# Questions on a helical site: a minibinder for a CipC-like protein

A phenylalanine on a target helix is the landmark of this site. The target is a putative CipC-like antibiotic response protein from Ascomycota, and the binder is a 79-residue minibinder. Every structure here, and every gain, loss or tie, is a computational estimate, not a measurement.

Target sequence: MAWGWEQSDEAHREVYGERRHESSLSHELIAGAASFAGMKAWEDHQRKEGKPVSHAFAKEALAGFVGAEVDKLIETKGLDEADKIRARRHAKENAERMYDEHYVDRHGAPEYDPGRYPPHERFDRPVDRW

Starting binder sequence: SEEERKEAFRDFAEEVREILRRESDPRKRRDKIFAVLARYQALTDDEKLTKKQISLVMDIMMLIYDGDDNYEAVFEKHL

Predicted starting complex, target first:
Amino acid sequence: MAWGWEQSDEAHREVYGERRHESSLSHELIAGAASFAGMKAWEDHQRKEGKPVSHAFAKEALAGFVGAEVDKLIETKGLDEADKIRARRHAKENAERMYDEHYVDRHGAPEYDPGRYPPHERFDRPVDRW
Amino acid sequence: SEEERKEAFRDFAEEVREILRRESDPRKRRDKIFAVLARYQALTDDEKLTKKQISLVMDIMMLIYDGDDNYEAVFEKHL
């Protein structure tokens, strides 16, 4: 199932949040959380650099970071091997979709350019809106 | 501690360097490097260490993407 920015943000909060009870996690929930966290990790680094890169490079790097984040999560969860494979695949597909939705569809960006296009607002969403 | 972080980063960097010495295919380099990244990040919650590891990996990814095989300069920068 394809997840958007909202669902991935919620998955990230559930998986990485300070919850008292971490239940068994589905491969979809892990995929959503990892796609959000992996994208944030790459964005945080790349925006310090400030240099534009092609969409092809950005997606390749994003897939790598997201895959690493999935691998980190599944080391600590009780997933069988088939679900680990599904989590890896879904996370990469979801992250690429999130990238396209934000940069390609919403902003019409011809390339990833941190000087012209802001990161998705969910990366900076505060808990308290006072 | 700071000393433990420096030692852990040095260990990570050496594994990445060895991958580059032994593997010449850009896609295999990428896959192996991110596998090492995942393994090391699973061993720690230290965000400063994690950010240093990511910074190294991204510099290497750019070299691989550009077809520039002067990766030792990246290690000199980070170590």
């Amino acid at each position: 199932m394809a997840w958007g920015w909202e669902q991935s943000d919620e998955a990230h909060r559930e998986v990485y949040g300070e919850r008292r009870h971490e239940s068994s996690l589905s491969h979809e929930l892990i995929a959503g959380a990892a796609s959000f966290a992996g994208m944030k990790a790459w964005e945080d680094h790349q925006r310090k650099e400030g240099k534009p890169v092609s969409h092809a490079f950005a997606k390749e790097a994003l897939a790598g970071f997201v895959g690493a984040e999935v691998d980190k999560l599944i080391e600590t969860k009780g997933l069988d091997e088939a679900d680990k494979i599904r989590a890896r695949r879904h996370a990469k597909e979801n992250a690429e979709r999130m990238y396209d939705e934000h940069y390609v569809d919403r902003h019409g960006a011809p390339e990833y350019d941190p000087g012209r296009y802001p990161p998705h607002e969910r990366f900076d969403r505060p808990v308290d809106r006072w | 501690s700071e000393e433990e972080r420096k030692e852990a980063f040095r260990d990570f960097a050496e594994e990445v360097r060895e991958i580059l010495r032994r593997e010449s295919d850009p896609r295999k380099r990428r896959d192996k490097i991110f596998a090492v990244l995942a393994r090391y990040q699973a061993l720690t919650d230290d965000e400063k260490l994690t950010k240093k590891q990511i910074s190294l990996v991204m510099d290497i990814m750019m070299l691989i993407y550009d077809g520039d095989d002067n990766y030792e300069a990246v290690f000199e920068k980070h170590l």

The landmark is target F65. In the starting model, binder F34 and L37 reach it from helix 2, and I54 and M58 from helix 3. Target F57 gathers binder M58, M61, M62 and Y65, while binder R30 pairs with target E60. Each variant below alters the running best, and replaces it only if it is predicted to bind better. Try each question before reading its answer.

## 1. M61Y

Q: Binder M61, on helix 3, rests against target F57 and A61. Should I expect M61Y to leave binding to the target intact, or change it?

A: Change it, for the worse, and by a wide margin in the prediction. The starting design remains the running best. The model finds no arrangement it trusts for Y61, so there are no new contacts to read. Tyrosine is bulkier than methionine and carries a polar hydroxyl, which probably suits this nonpolar spot poorly.

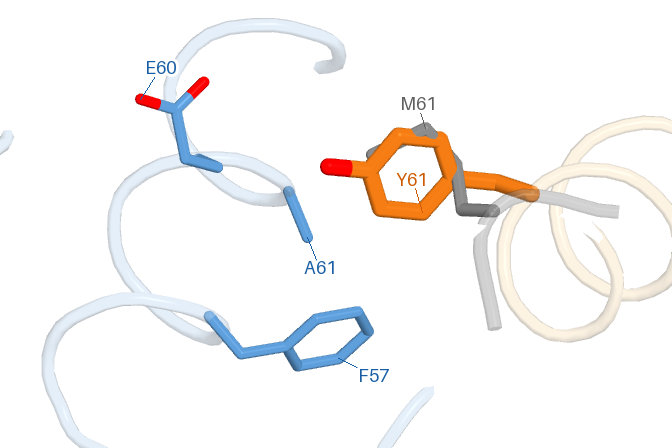
Close-up of M61Y with target F57, E60 and A61; the old side chain is gray, the new one orange and the target's residues blue. These views use one predicted model apiece and draw its polar contacts as dashes; the text counts only contacts that most of the models share.

## 2. A38G

Q: Binder A38, on helix 2, sits against target A68. Where does the A38G variant stand relative to the running best in terms of binding the target?

A: Ahead of it, by prediction, so G38 is carried forward. The glycine makes only faint contact with target A68, D71 and K72. The gain therefore doesn't come from added contact here; a likely reason is that the helices meet closely and the smallest residue relieves crowding.

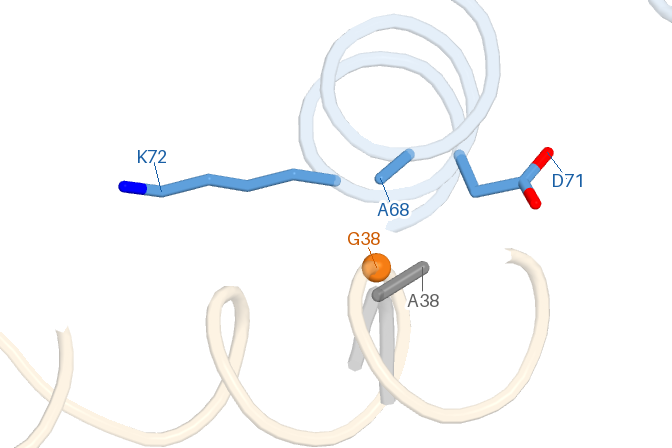
Close-up of A38G with target A68, D71 and K72.

## 3. A42D

Q: Binder A42, one helical turn beyond G38, packs against target K72 and E75. Characterise the effect of A42D on binding to the target.

A: Unfavourable: predicted binding suffers badly, and the running best keeps A42. No reliable placement emerges for D42. Aspartate swaps a small nonpolar side chain for a charged one, and its negative charge would sit near that of target E75, a plausible source of trouble.

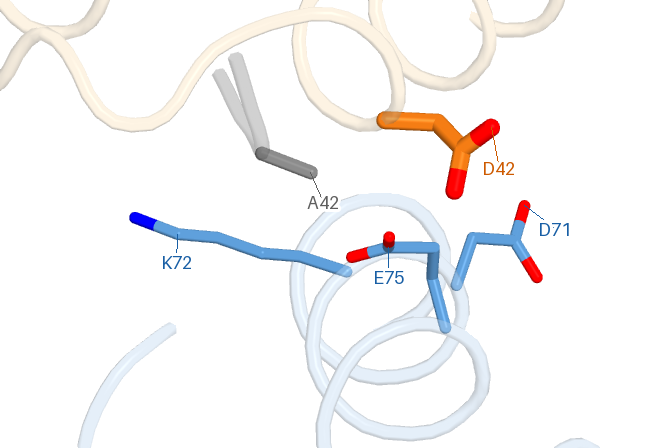
Close-up of A42D with target D71, K72 and E75.

## 4. F34S

Q: Binder F34, on helix 2, lies on target G64 and F65. Should I expect F34S to leave binding to the target intact, or change it?

A: Change it, for the worse, according to the prediction; F34 stays. The S34 side chain hydrogen-bonds to the backbone of target G64 and A68, and binder D31 gains a salt bridge with target K92. Against that, contact with target F65 disappears, and binder M58 and M61 both lose target F57. The new polar contacts probably don't repay the lost aromatic surface.

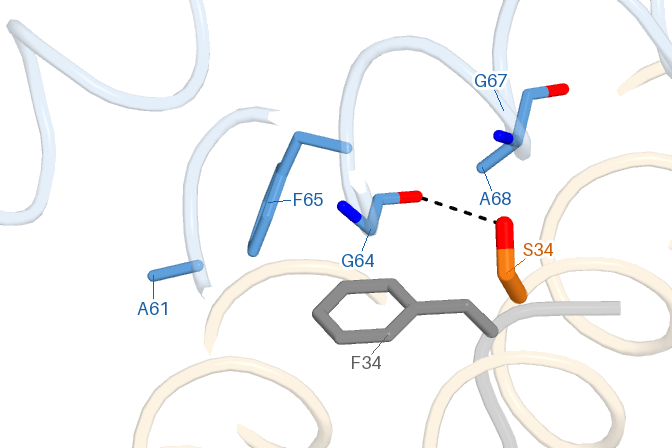
Close-up of F34S with target A61, G64, F65, G67 and A68.

## 5. M58I

Q: Binder M58, on helix 3, touches target W42, H45, F57, A61 and F65. Where would you place the M58I variant relative to the running best in terms of binding the target?

A: Level with it, as far as the prediction can tell, so M58 stays. I58 keeps only target H45 and F65, while binder M62 picks up target V53. Isoleucine is still nonpolar, which may be why the shorter contact list costs nothing noticeable.

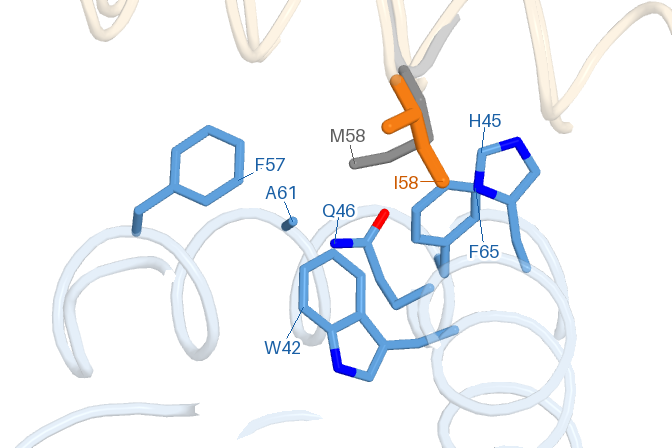
Close-up of M58I with target W42, H45, Q46, F57, A61 and F65.

## 6. A42N

Q: Binder A42 returns, still packed against target K72 and E75. This time the mutation is A42N, which is polar but uncharged. Characterise its effect on binding to the target.

A: Unfavourable: binding is predicted to suffer, though less severely than with A42D. The running best is unchanged. Again the model can't settle the new side chain. Since N42 has no charge, repulsion can't be the whole story; a larger, polar group seems unwelcome here in itself.

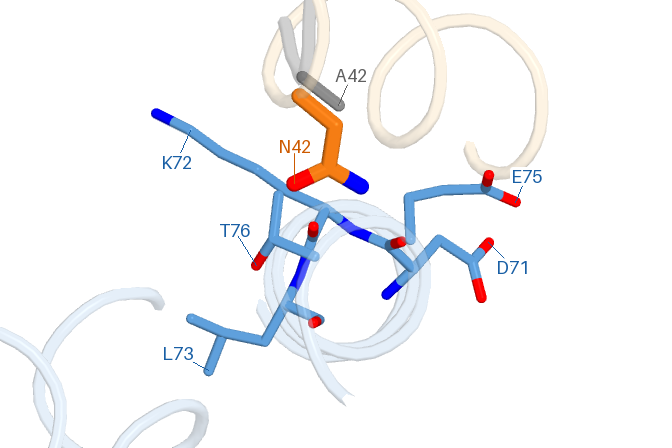
Close-up of A42N, laid onto the earlier design's pose, with target D71, K72, L73, E75 and T76.

## 7. Q41I

Q: Binder Q41, on helix 2, only grazes target K72. Should I expect Q41I to leave binding to the target intact, or change it?

A: Change it, for the worse, in the prediction, and Q41 is kept. I41 does pack against target K72, and binder M62 gains target V53, but neighbouring binder A42 loses its own contact with K72. The isoleucine may simply be taking over a surface that A42 already used.

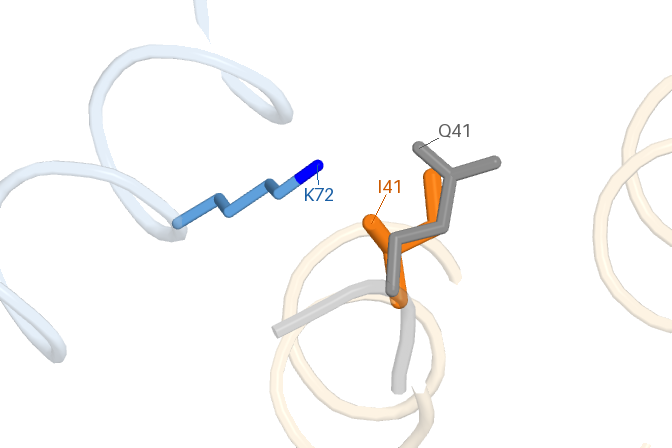
Close-up of Q41I with target K72.

## 8. G38I

Q: Binder G38, now part of the running best, lightly touches target A68, D71 and K72. Where does the G38I variant stand relative to the running best?

A: Far behind it, by prediction, so the glycine stays. I38 has no dependable position in the model. A branched side chain where even alanine was less favoured than glycine is probably too large for the space.

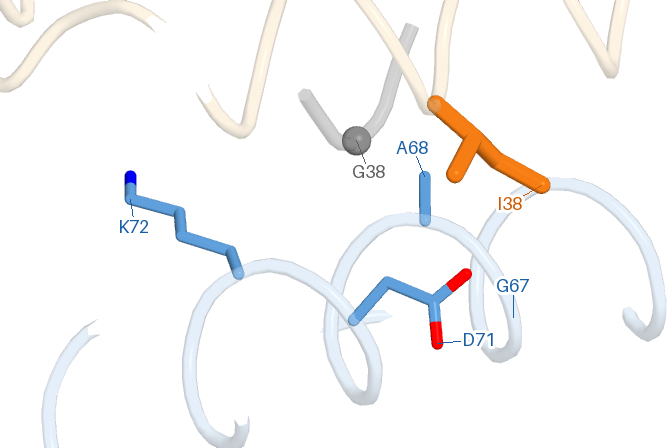
Close-up of G38I with target G67, A68, D71 and K72.

## 9. R30Y

Q: Binder R30, on helix 2, forms a salt bridge with target E60. Characterise the effect of R30Y on binding to the target.

A: Unfavourable: predicted binding drops sharply, and R30 is retained. The modelled Y30 can't be placed with confidence. Tyrosine has no positive charge to answer the negative E60, so loss of the salt bridge is the likeliest reason.

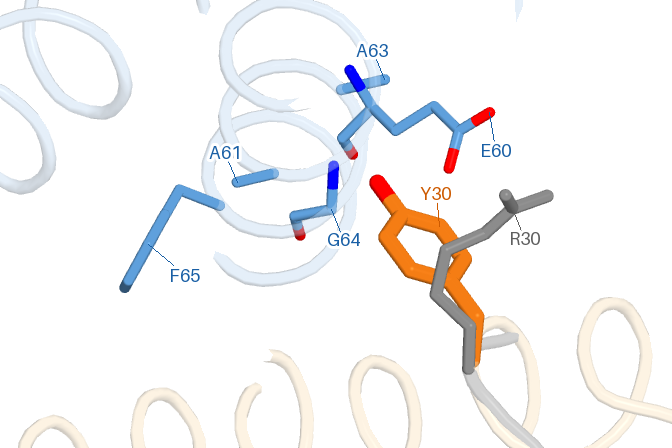
Close-up of R30Y, laid onto the earlier design's pose, with target E60, A61, A63, G64 and F65.

## 10. G38Y

Q: Binder G38, with its slight contacts to target A68, D71 and K72, is changed once more. Should I expect G38Y to leave binding to the target intact, or change it?

A: Change it, for the worse, the prediction says; G38 remains. Y38 packs on target A68 and K72, yet other contacts vanish: binder L37 with A68, binder A42 with K72, and the hydrogen bond from binder Y65 to target S54. The big ring appears to win its own contacts at its neighbours' expense.

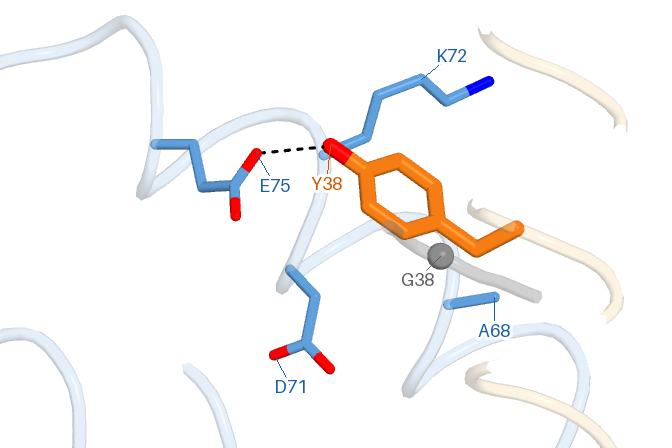
Close-up of G38Y with target A68, D71, K72 and E75.

## 11. I54K

Q: Binder I54, on helix 3, packs against target H45 and F65. Where does the I54K variant stand relative to the running best in terms of binding the target?

A: Far behind it in the prediction, and I54 is kept. K54 gets no trustworthy placement. Lysine puts a positive charge where a nonpolar side chain met the aromatic F65, which is probably a costly exchange.

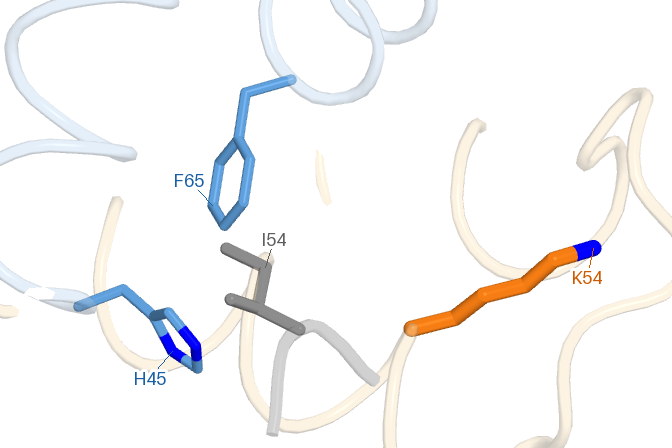
Close-up of I54K with target H45 and F65.

## 12. S55L

Q: Binder S55, beside I54 on helix 3, has only slight contact with target H45. Characterise the effect of S55L on binding to the target.

A: Unfavourable: binding is expected to suffer, so S55 stays. L55 adds no more than a light touch on target K48. Elsewhere, binder M58 loses target F57, and binder D59 comes near target E49, which is also negative. The larger side chain may be disturbing its surroundings without earning real contact.

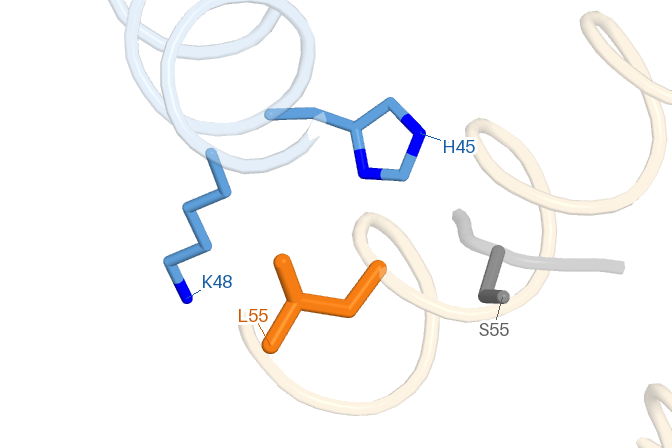
Close-up of S55L with target H45 and K48.

## 13. A35R

Q: Binder A35, on helix 2, just reaches target D71. Should I expect A35R to leave binding to the target intact, or change it?

A: Change it, for the better, by prediction, and R35 joins the running best. The contacts don't explain this: R35 is seen near target R88, a like charge, and binder M58 loses target W42. Attraction to the negative D71 close by is a possible reason, but this model shows no salt bridge.

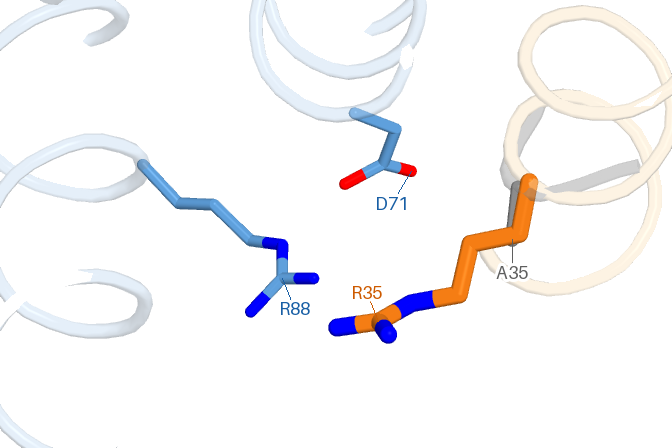
Close-up of A35R with target D71 and R88.

## 14. S55D

Q: Binder S55 is back, with the same slight contact to target H45. Where would you rank the S55D variant against the running best?

A: Behind it, the prediction suggests, so serine is retained. D55 does form a hydrogen bond with target H45, and still the variant loses ground. As leucine also failed to help, the position seems to favour a small, uncharged side chain, though the contacts alone don't show why.

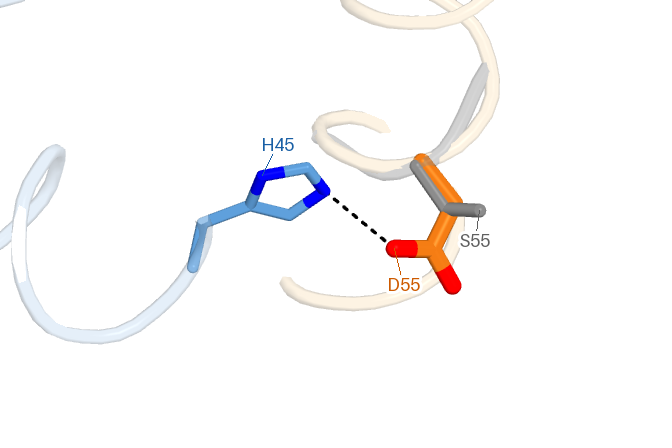
Close-up of S55D with target H45.

## 15. Y65H

Q: Binder Y65, on helix 3, packs on target F57 and hydrogen-bonds to target S54. Characterise the effect of Y65H on binding to the target.

A: Favourable: binding is predicted to improve by a large step, and H65 is carried forward. The hydrogen bond to S54 goes, but H65 still packs on F57. Binder L37 now meets target F65, and binder M58 regains target W42. Histidine is a smaller aromatic, so it may keep the ring contact while letting its neighbours settle better.

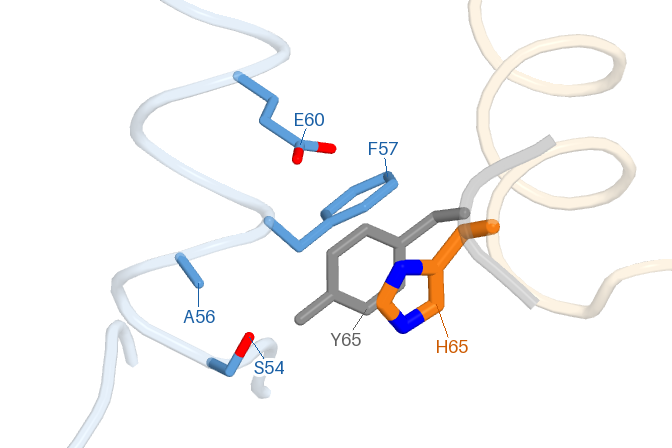
Close-up of Y65H with target S54, A56, F57 and E60.

## 16. Q41M

Q: Binder Q41, barely in contact with target K72, now faces Q41M. Should I expect the mutation to leave binding to the target intact, or change it?

A: Leave it intact, as predicted; the running best keeps Q41. M41 packs on target E69 and K72, but binder L37 loses F65 and binder M58 loses W42, so gains and losses may cancel. Isoleucine also packed on K72 and fared worse, so that contact isn't a reliable guide.

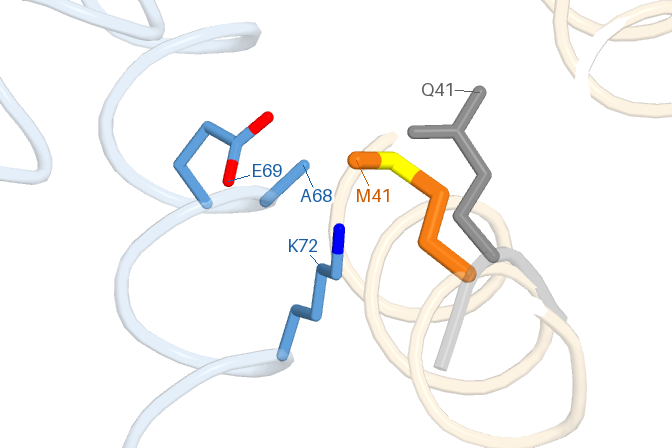
Close-up of Q41M with target A68, E69 and K72.

## 17. M61L

Q: Binder M61, in the current model, touches target F57, E60 and A61. Where does the M61L variant stand relative to the running best?

A: Level with it, by prediction, so M61 stays. L61 holds on to F57 and A61, and binder V57 gains target F65. Leucine is nonpolar and close to methionine in size, which probably explains why it is tolerated where tyrosine was not.

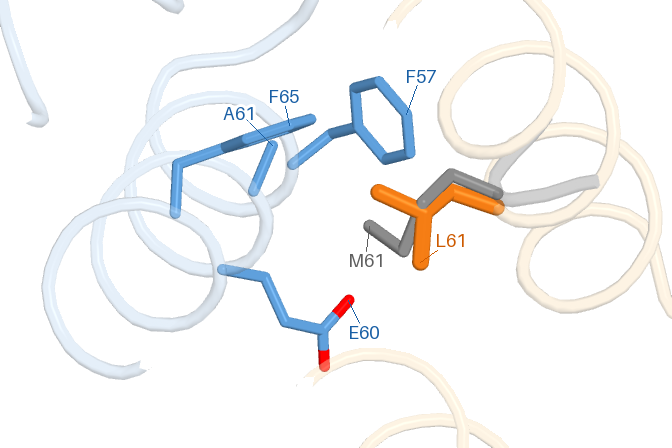
Close-up of M61L with target F57, E60, A61 and F65.

## The overall best

The best design combines A38G, A35R and Y65H, and is predicted to bind far better than the start. In its final model, binder R35 forms a salt bridge with target D71, although it also lies near target R88.

Final binder sequence: SEEERKEAFRDFAEEVREILRRESDPRKRRDKIFRVLGRYQALTDDEKLTKKQISLVMDIMMLIHDGDDNYEAVFEKHL

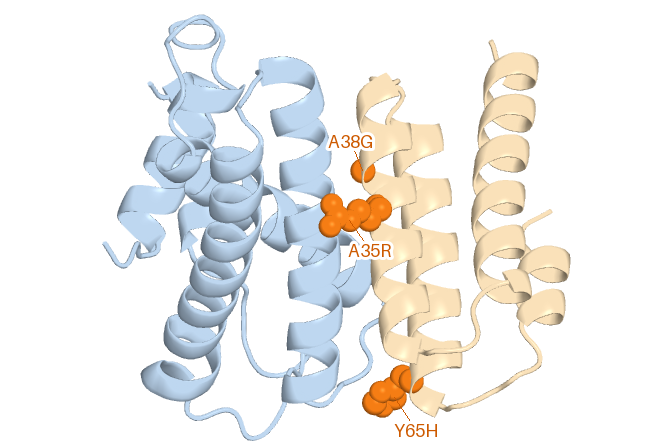
The whole final complex, target pale blue and binder pale orange, with the side chains that differ from the start as orange spheres.

## What this target wants from a binder

The predictions favor a nonpolar core around target F65 and F57. Binder position 34 wants its phenylalanine rather than serine, and 54 a nonpolar side chain rather than lysine. Position 58 accepts methionine or isoleucine, and 61 methionine or leucine, but not tyrosine. L37 and M62 also line this core, though neither was varied. At 65, a histidine against F57 is strongly preferred to tyrosine.

Where helix 2 runs close to target A68 and K72, small is better: glycine at 38, and alanine at 42 rather than a polar replacement. Serine at 55 outdoes both leucine and aspartate.

Charge helps at the edges. Arginine at 30 answers target E60, and arginine at 35 is favored, perhaps through D71. Position 41 is less clear: methionine matches glutamine, while isoleucine does not.

Avoid bulk at 38, polar groups at 42 and charge at 54. Be wary, too, of counting contacts one by one: several variants gained one and were still predicted to bind less well.